Designing a minibinder against a DUF3885 domain-containing protein

The target is a DUF3885 domain-containing protein from Gordonia malaquae.

Target sequence: MHANDVERFGRMWTEQWGDQRPVGYLLRSGQHEHWIRFHSLPDSRGIAKSDADMQELLSRHRTLLASLSKGVEFVWVLTVAWSDTPRAVQRTKKLRRAFPTADHWTSVPDSEGESWTHVYVARVRIDSPSVDALLRLVAADGAGDVILTADDLEWLYHPYYAGGDVILRDRVQRDLLANDYAEWLPQGGAGHL

Starting binder sequence: SKYIDAILERLILQLQPFMDDEEIEKAIEVAKKLAEELEKDKENISFEEIRERYRKKLIEEFS

The two are predicted to dock like this:
């Protein structure tokens, strides 16, 4: 990916998502009305305790991405590194092995300035083996704050170990997705909790 | 340290919606014990290693 692609992505991000910080766990705080959360395991469990749990967790991530990416040829993938300094640091060896191509885009401090999230971006084909390798790493809790988005940034998908957060372009699209995967939502709601 | 505490707080925030009150209390206690271990050893440890150690301790505690 070229430096011009990073600048183009940054302009697209600002246009589509404004001042939303591009950090996975922060997506809920900025986009409540278009946001939905799916659980990775049945019965709202947060910890996988068996190989069967790991297969279910990965299957749900694969299924959600497949649903979001119907008719999509390319995606943007955001991966991160963390440190205690504002200067960007290299992503871990494990992450670089699973998803090797990425360029630094921006770095985001936490509210106290004690840690930094360094965000890397790549544009890849949705069927790239690296996309599935990244999902496998996420399922193993080996990568955090991952965001995938459509080529036009129409949706944001943050898969993580215990669940997956999705931000859709509008409430109608959010409600359609919630209905399609209602069994994966928290009890009693469309994924607000 | 402030860095270690910030990392563990972030990790708890990501798990919190998937836990009841008793589980959250256990998760916080695991985080406190890990923070004490890291401070006592005075190790220079990365975010990713703290994340990995915390995950392993949680699995043990919730088994």
């Amino acid at each position: 990916m070229h430096a011009n692609d990073v600048e183009r992505f940054g302009r697209m991000w600002t246009e589509q998502w404004g001042d939303q910080r591009p950090v996975g766990y922060l997506l809920r705080s900025g986009q409540h009305e278009h946001w939905i959360r799916f659980h990775s395991l049945p019965d709202s469990r947060g910890i996988a305790k068996s190989d069967a749990d790991m297969q279910e967790l990965l299957s749900r991530h694969r299924t959600l991405l497949a649903s979001l990416s119907k008719g999509v040829e390319f995606v943007w993938v955001l991966t991160v590194a963390w440190s205690d300094t504002p200067r960007a640091v290299q992503r871990t060896k494990k992450l670089r092995r699973a998803f090797p191509t990425a360029d630094h885009w921006t770095s985001v401090p936490d509210s106290e300035g004690e840690s930094w999230t360094h965000v890397y971006v790549a544009r890849v084909r949705i069927d790239s083996p690296s996309v599935d390798a990244l999902l496998r790493l996420v399922a193993a809790d080996g990568a955090g704050d991952v965001i995938l988005t459509a080529d036009d940034l129409e949706w944001l998908y943050h898969p993580y170990y215990a669940g997956g957060d999705v931000i859709l372009r509008d409430r109608v699209q959010r409600d359609l997705l919630a209905n399609d995967y209602a069994e994966w939502l928290p009890q009693g709601g469309a994924g607000h909790l | 340290s402030k860095y270690i505490d910030a990392i563990l707080e972030r990790l708890i925030l990501q798990l919190q919606p998937f836990m009841d009150d008793e589980e959250i209390e256990k998760a916080i206690e695991v985080a406190k014990k890990l923070a004490e271990e890291l401070e006592k050893d005075k190790e220079n440890i990365s975010f990713e290693e703290i994340r990995e150690r915390y995950r392993k301790k949680l699995i043990e505690e919730f088994s």

Every structure and effect described here is computed rather than measured, and each outcome rests on how a structure prediction rates the interface.

The first variant changes the binder from Y to Q at position 3, R to Q at position 10 and F to Y at position 47. In helix 1, Y3 rests against target S83, D84 and S115, while R10 lies on target Y25, hydrogen bonds to T117 and forms a salt bridge with D145. F47, in helix 3, sits against target W82. With these edits, predicted binding drops sharply. The complex cannot be modelled reliably, so we cannot tell which edit is responsible. The starting design remains the running best.

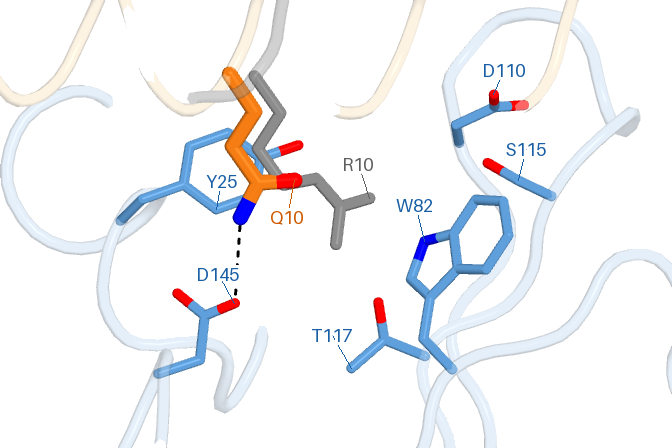
R to Q at binder position 10 near target Y25, T117 and D145, with the old side chain in gray, the new one in orange and target residues in blue. Only one of the repeated predictions is pictured each time, with dashes for its possible hydrogen bonds; the text counts only contacts that most of the models share.

Next come Y to L at position 3 and E to R at position 48. Y3 covers target S83, D84 and S115, and E48 lies against target W82 and T92. The pair is predicted to be unfavorable for binding and is set aside. Again the binder's placement is uncertain. Either the lost aromatic ring or the reversed charge could be the cause.

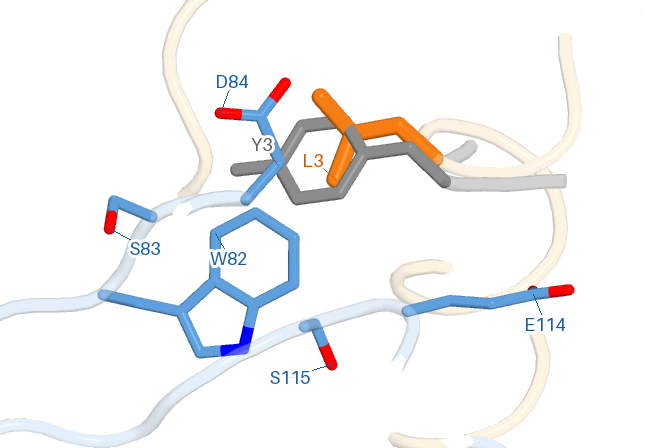
Y to L at binder position 3, beside target S83, D84 and S115.

Now take P to A at position 17 and R to K at position 55. P17, in helix 1, only grazes target R37, while R55, in helix 3, leans on target D141. Given these edits, the binder will likely bind the target worse, and the running best stands. No dependable structure shows why. Lysine keeps the positive charge, so either charge alone is not enough at 55 or the proline matters more than its light contact suggests.

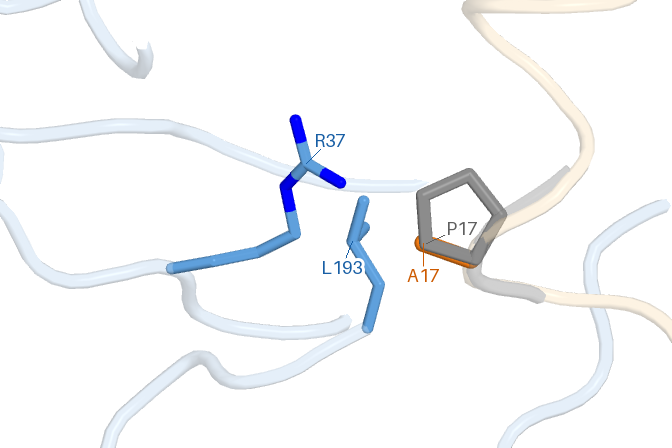
P to A at binder position 17, near target R37 and L193.

The next variant carries R to Q at position 10, Q to K at position 14 and F to L at position 18, all in helix 1. R10 contacts target Y25, T117 and D145, and Q14 also lies on Y25. F18 spreads across target R37, H39, G46, Y160, A162 and G163. Under these edits, predicted affinity moves far upward, and this variant becomes the running best.

Q10 and K14 both rest on Y25, and the salt bridge to D145 passes from position 10 to position 14. L18 keeps to Y160 and A162. Elsewhere, binder P17 gains contact with target R28, and binder F47 with target S115. Perhaps the relocated charge and the smaller side chain at 18 let the helix seat better, though no single edit can be credited. Notice that Q10 was also in the first variant: an edit cannot be judged from its group's result alone.

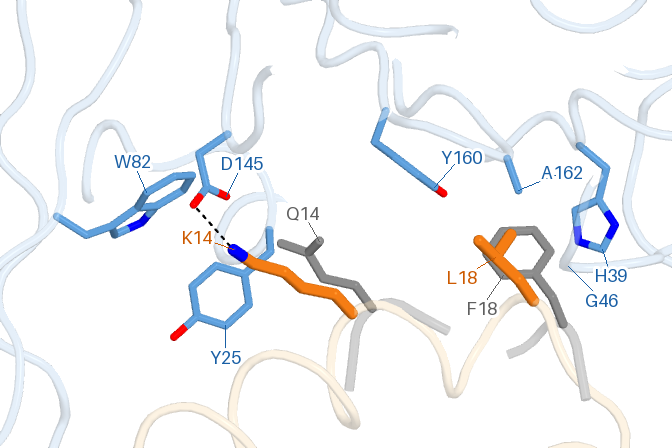
F to L at binder position 18 and Q to K at position 14, with target Y25, D145, Y160 and A162.

Consider M to F at position 19 by itself. M19 sits in the loop after helix 1 and has no lasting contact with the target. The model suggests that this edit enhances recognition of the target, and it joins the running best. F19 lies against target G46 and I47. Binder Y3 also picks up contact with target S83, and the backbone of P17 hydrogen bonds to target H39. The likely reason for the gain is that a flat, rigid ring covers the exposed glycine and neighboring isoleucine better than a flexible methionine does.

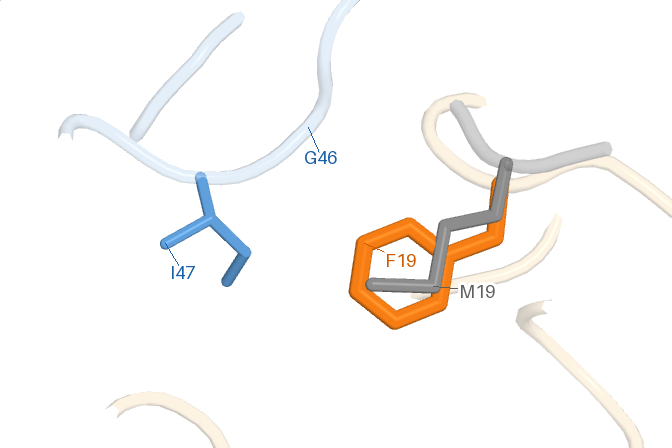
M to F at binder position 19, next to target G46 and I47.

The following variant combines A to S at position 6, F to G at position 47 and R to H at position 55. A6 touches target E114, F47 contacts target W82 and S115, and R55 lies along target D141. Predicted binding falls steeply, and none of the edits is kept.

S6 hydrogen bonds to target D110 and S115, and H55 hydrogen bonds to D141 and touches Y161, but G47 hardly reaches W82. Binder I7, Q10 and L18 gain contacts, while P17 loses its bond to H39. Glycine removes the ring that covered the tryptophan and tends to destabilize a helix, which makes it a plausible suspect, although the edits are not separated here.

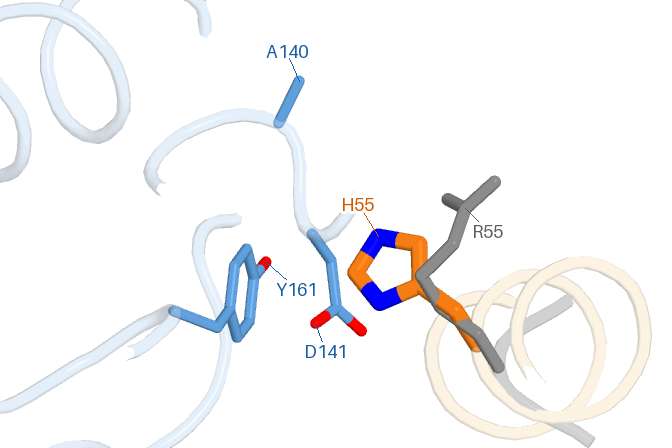
R to H at binder position 55, near target A140, D141 and Y161.

Next are L to Y at position 13, K to F at position 14 and E to N at position 52. The backbone of L13 hydrogen bonds to target R28, K14 lies on target Y25 and pairs with D145, and E52 just brushes target K94. This set is predicted to be strongly unfavorable for binding and is dropped. The model finds no convincing arrangement of the complex. Phenylalanine cannot form the salt bridge to D145, and two new rings may crowd the area around Y25, but both explanations are inferences.

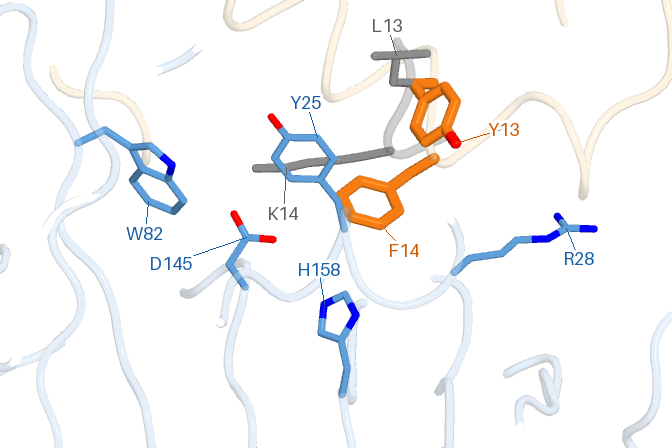
K to F at binder position 14 and L to Y at position 13, with target Y25, R28 and D145.

Now consider D to R at position 5, in helix 1, and I to V at position 50, in helix 3. Neither original residue makes a persistent contact with the target. With this pair, the binder is expected to bind better, and both edits enter the running best. The new residues also stay clear of the target. Binder R51 gains a hydrogen bond to the backbone of target A143, while P17 loses its bond to H39 and F47 its contact with S115. These shifts do not clearly explain the gain, which may come indirectly from the binder's charge or helix packing.

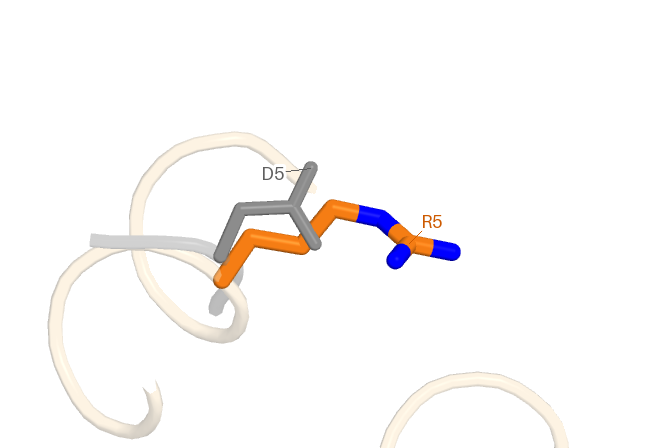
D to R at binder position 5, with no target residue close enough to be drawn.

Another variant has Y to F at position 3, E to D at position 48 and F to L at position 62. Y3 rests on target S83, D84 and S115 and now hydrogen bonds to the backbone of D84. E48 contacts target W82 and T92. F62, at the end of helix 3, lies on target I47, and its backbone hydrogen bonds to target K49. Under these edits, modelled affinity moves downward, so the running best is unchanged.

F3 keeps the packing but has no hydroxyl and loses the hydrogen bond. D48 keeps the same neighbors, L62 only skims I47 and K49, and binder R51 loses its bond to A143. Several small losses may be adding up.

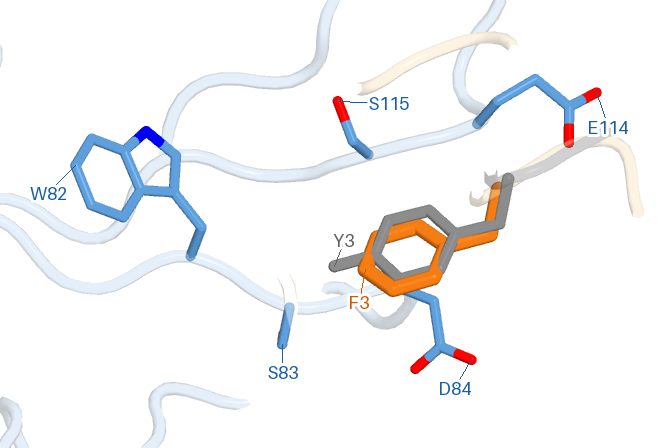
Y to F at binder position 3, beside target S83, D84 and S115.

Take Q to E at position 16, R to H at position 55 and F to L at position 62. Q16 lightly touches target R28, R55 now forms a salt bridge with target D141, and F62 engages target I47 and K49. The model suggests that this combination hinders recognition, and it is not carried forward. E16 makes no stable contact, despite the arginine nearby. H55 hydrogen bonds to D141 and touches Y161, but the salt bridge is gone. L62 and binder I59 contact I47, while the bond to K49 disappears. Either lost polar interaction could account for the decline.

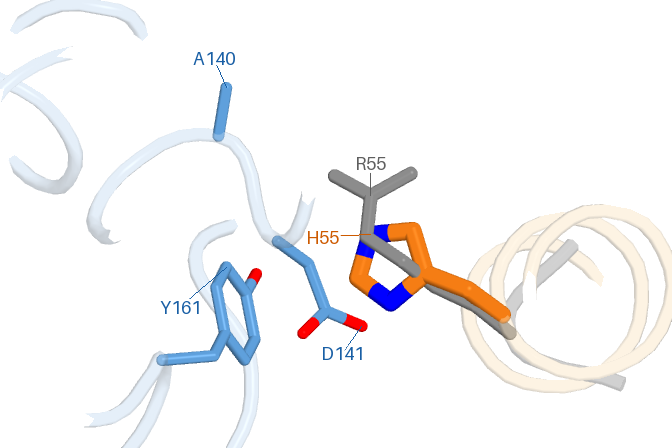
R to H at binder position 55, with target D141 and its neighbors A140 and Y161.

The next edits are A to S at position 6 and L to I at position 13, where the binder touches target E114 and Y25, respectively. Predicted binding holds about steady, and the running best is retained. Both new residues keep those partners. The backbone of I13 also hydrogen bonds to target R28, and binder F47 regains target S115. These positions appear to tolerate side chains of similar size, which makes S6 a less likely cause of the steep drop seen when it accompanied G47 and H55.

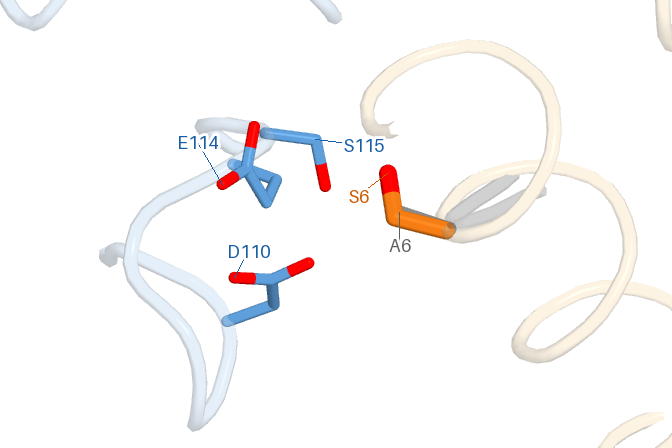
A to S at binder position 6, near target D110, E114 and S115.

Now R to H at position 55 is tested alone. R55 lies against target D141 and forms a salt bridge with it. The edit is predicted to be unfavorable for binding and is not kept. H55 again hydrogen bonds to D141 and touches Y161. Binder I59 gains contact with target I47, and F62 loses its bond to target K49. Histidine is shorter and mostly uncharged at neutral pH, so it is probably a poorer partner for the aspartate. It may well have contributed to both earlier losses in which it appeared.

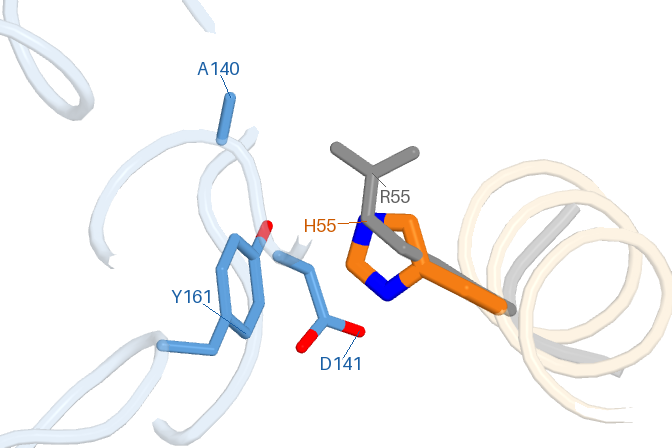
R to H at binder position 55, alongside target A140, D141 and Y161.

Consider Q to M at position 16 with F to L at position 47. Q16 makes only glancing contact with target R28, while F47 sits on target W82. Given these edits, the binder will likely bind far worse, and both are discarded. There is no trustworthy structure to inspect. Still, tyrosine, glycine and leucine at 47 have each appeared in a large predicted loss. This suggests that W82 favors phenylalanine here, though other edits were always present.

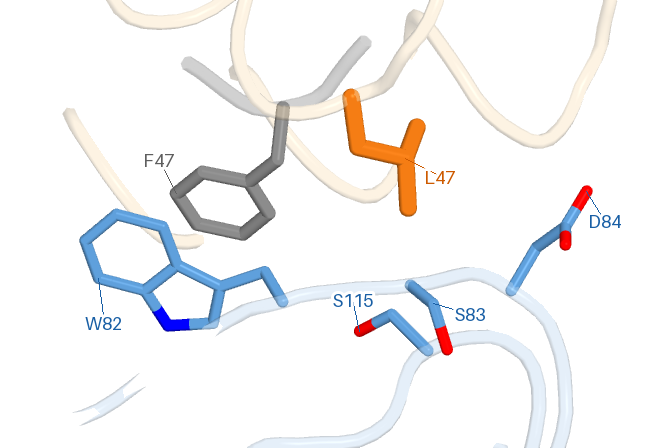
F to L at binder position 47, near target W82 and S115.

Next is E to K at position 9, a helix 1 residue with no consistent target contact. Under this edit, computed affinity hardly moves, and the running best stays in place. K9 does form a salt bridge with target E112. Exposed charges are already well solvated by water, so pairing them may bring little net benefit.

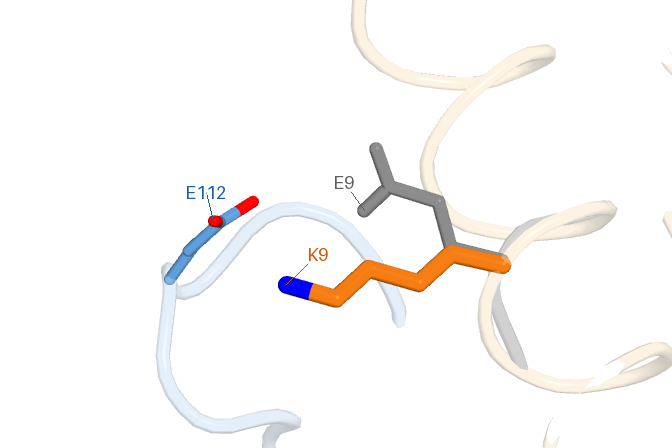
E to K at binder position 9, next to target E112.

Now take E to R at position 23 and E to D at position 48. E23, in helix 2, has no regular partner on the target, and E48 rests on target W82 and T92. The model suggests that the pair hinders recognition, so it is left out. R23 hydrogen bonds to the backbone of target S44, and D48 keeps both neighbors, so the contacts do not explain the loss. Aspartate is shorter than glutamate and less suited to a helix, which might matter, but it is never tested alone.

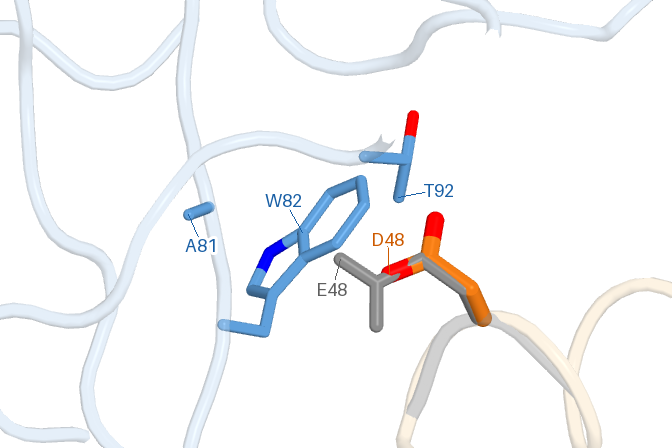
E to D at binder position 48, near target A81, W82 and T92.

The best design overall carries D to R at position 5, R to Q at 10, Q to K at 14, F to L at 18, M to F at 19 and I to V at 50. It is predicted to bind far better than the start, and its interface is modelled with confidence.

Final binder sequence: SKYIRAILEQLILKLQPLFDDEEIEKAIEVAKKLAEELEKDKENISFEEVRERYRKKLIEEFS

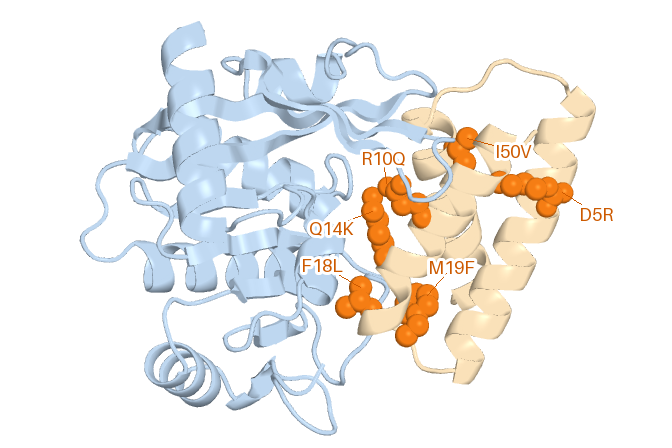
The whole final complex, with the target in pale blue, the binder in pale orange and the side chains that differ from the start as orange spheres.

Along helix 1 of the binder, the predictions favor tyrosine at 3, packed against target S83, D84 and S115 and hydrogen bonded to the D84 backbone. They favor Q10, K14 and L18 as a set, with the first two on target Y25, the lysine paired with D145, and the leucine on Y160 and A162. Position 6 accepts alanine or serine, position 13 accepts leucine or isoleucine, and P17 rests on target R28 and R37. In the loop that follows, phenylalanine at 19 covers target G46 and I47, the one gain traced to a single edit.

Along helix 3, the predictions favor keeping F47, E48 and R51 around target W82, arginines at 51 and 55 paired with target D141, and F62 against target I47. R5 and V50 help as a pair without touching the target.

The clearest thing to avoid is histidine at 55. On evidence from grouped edits, the predictions also disfavor replacing Y3, F47, E48 or F62, or putting aromatic rings at 13 and 14. A new salt bridge or hydrogen bond, as at positions 9 and 23, is no guarantee of better predicted binding.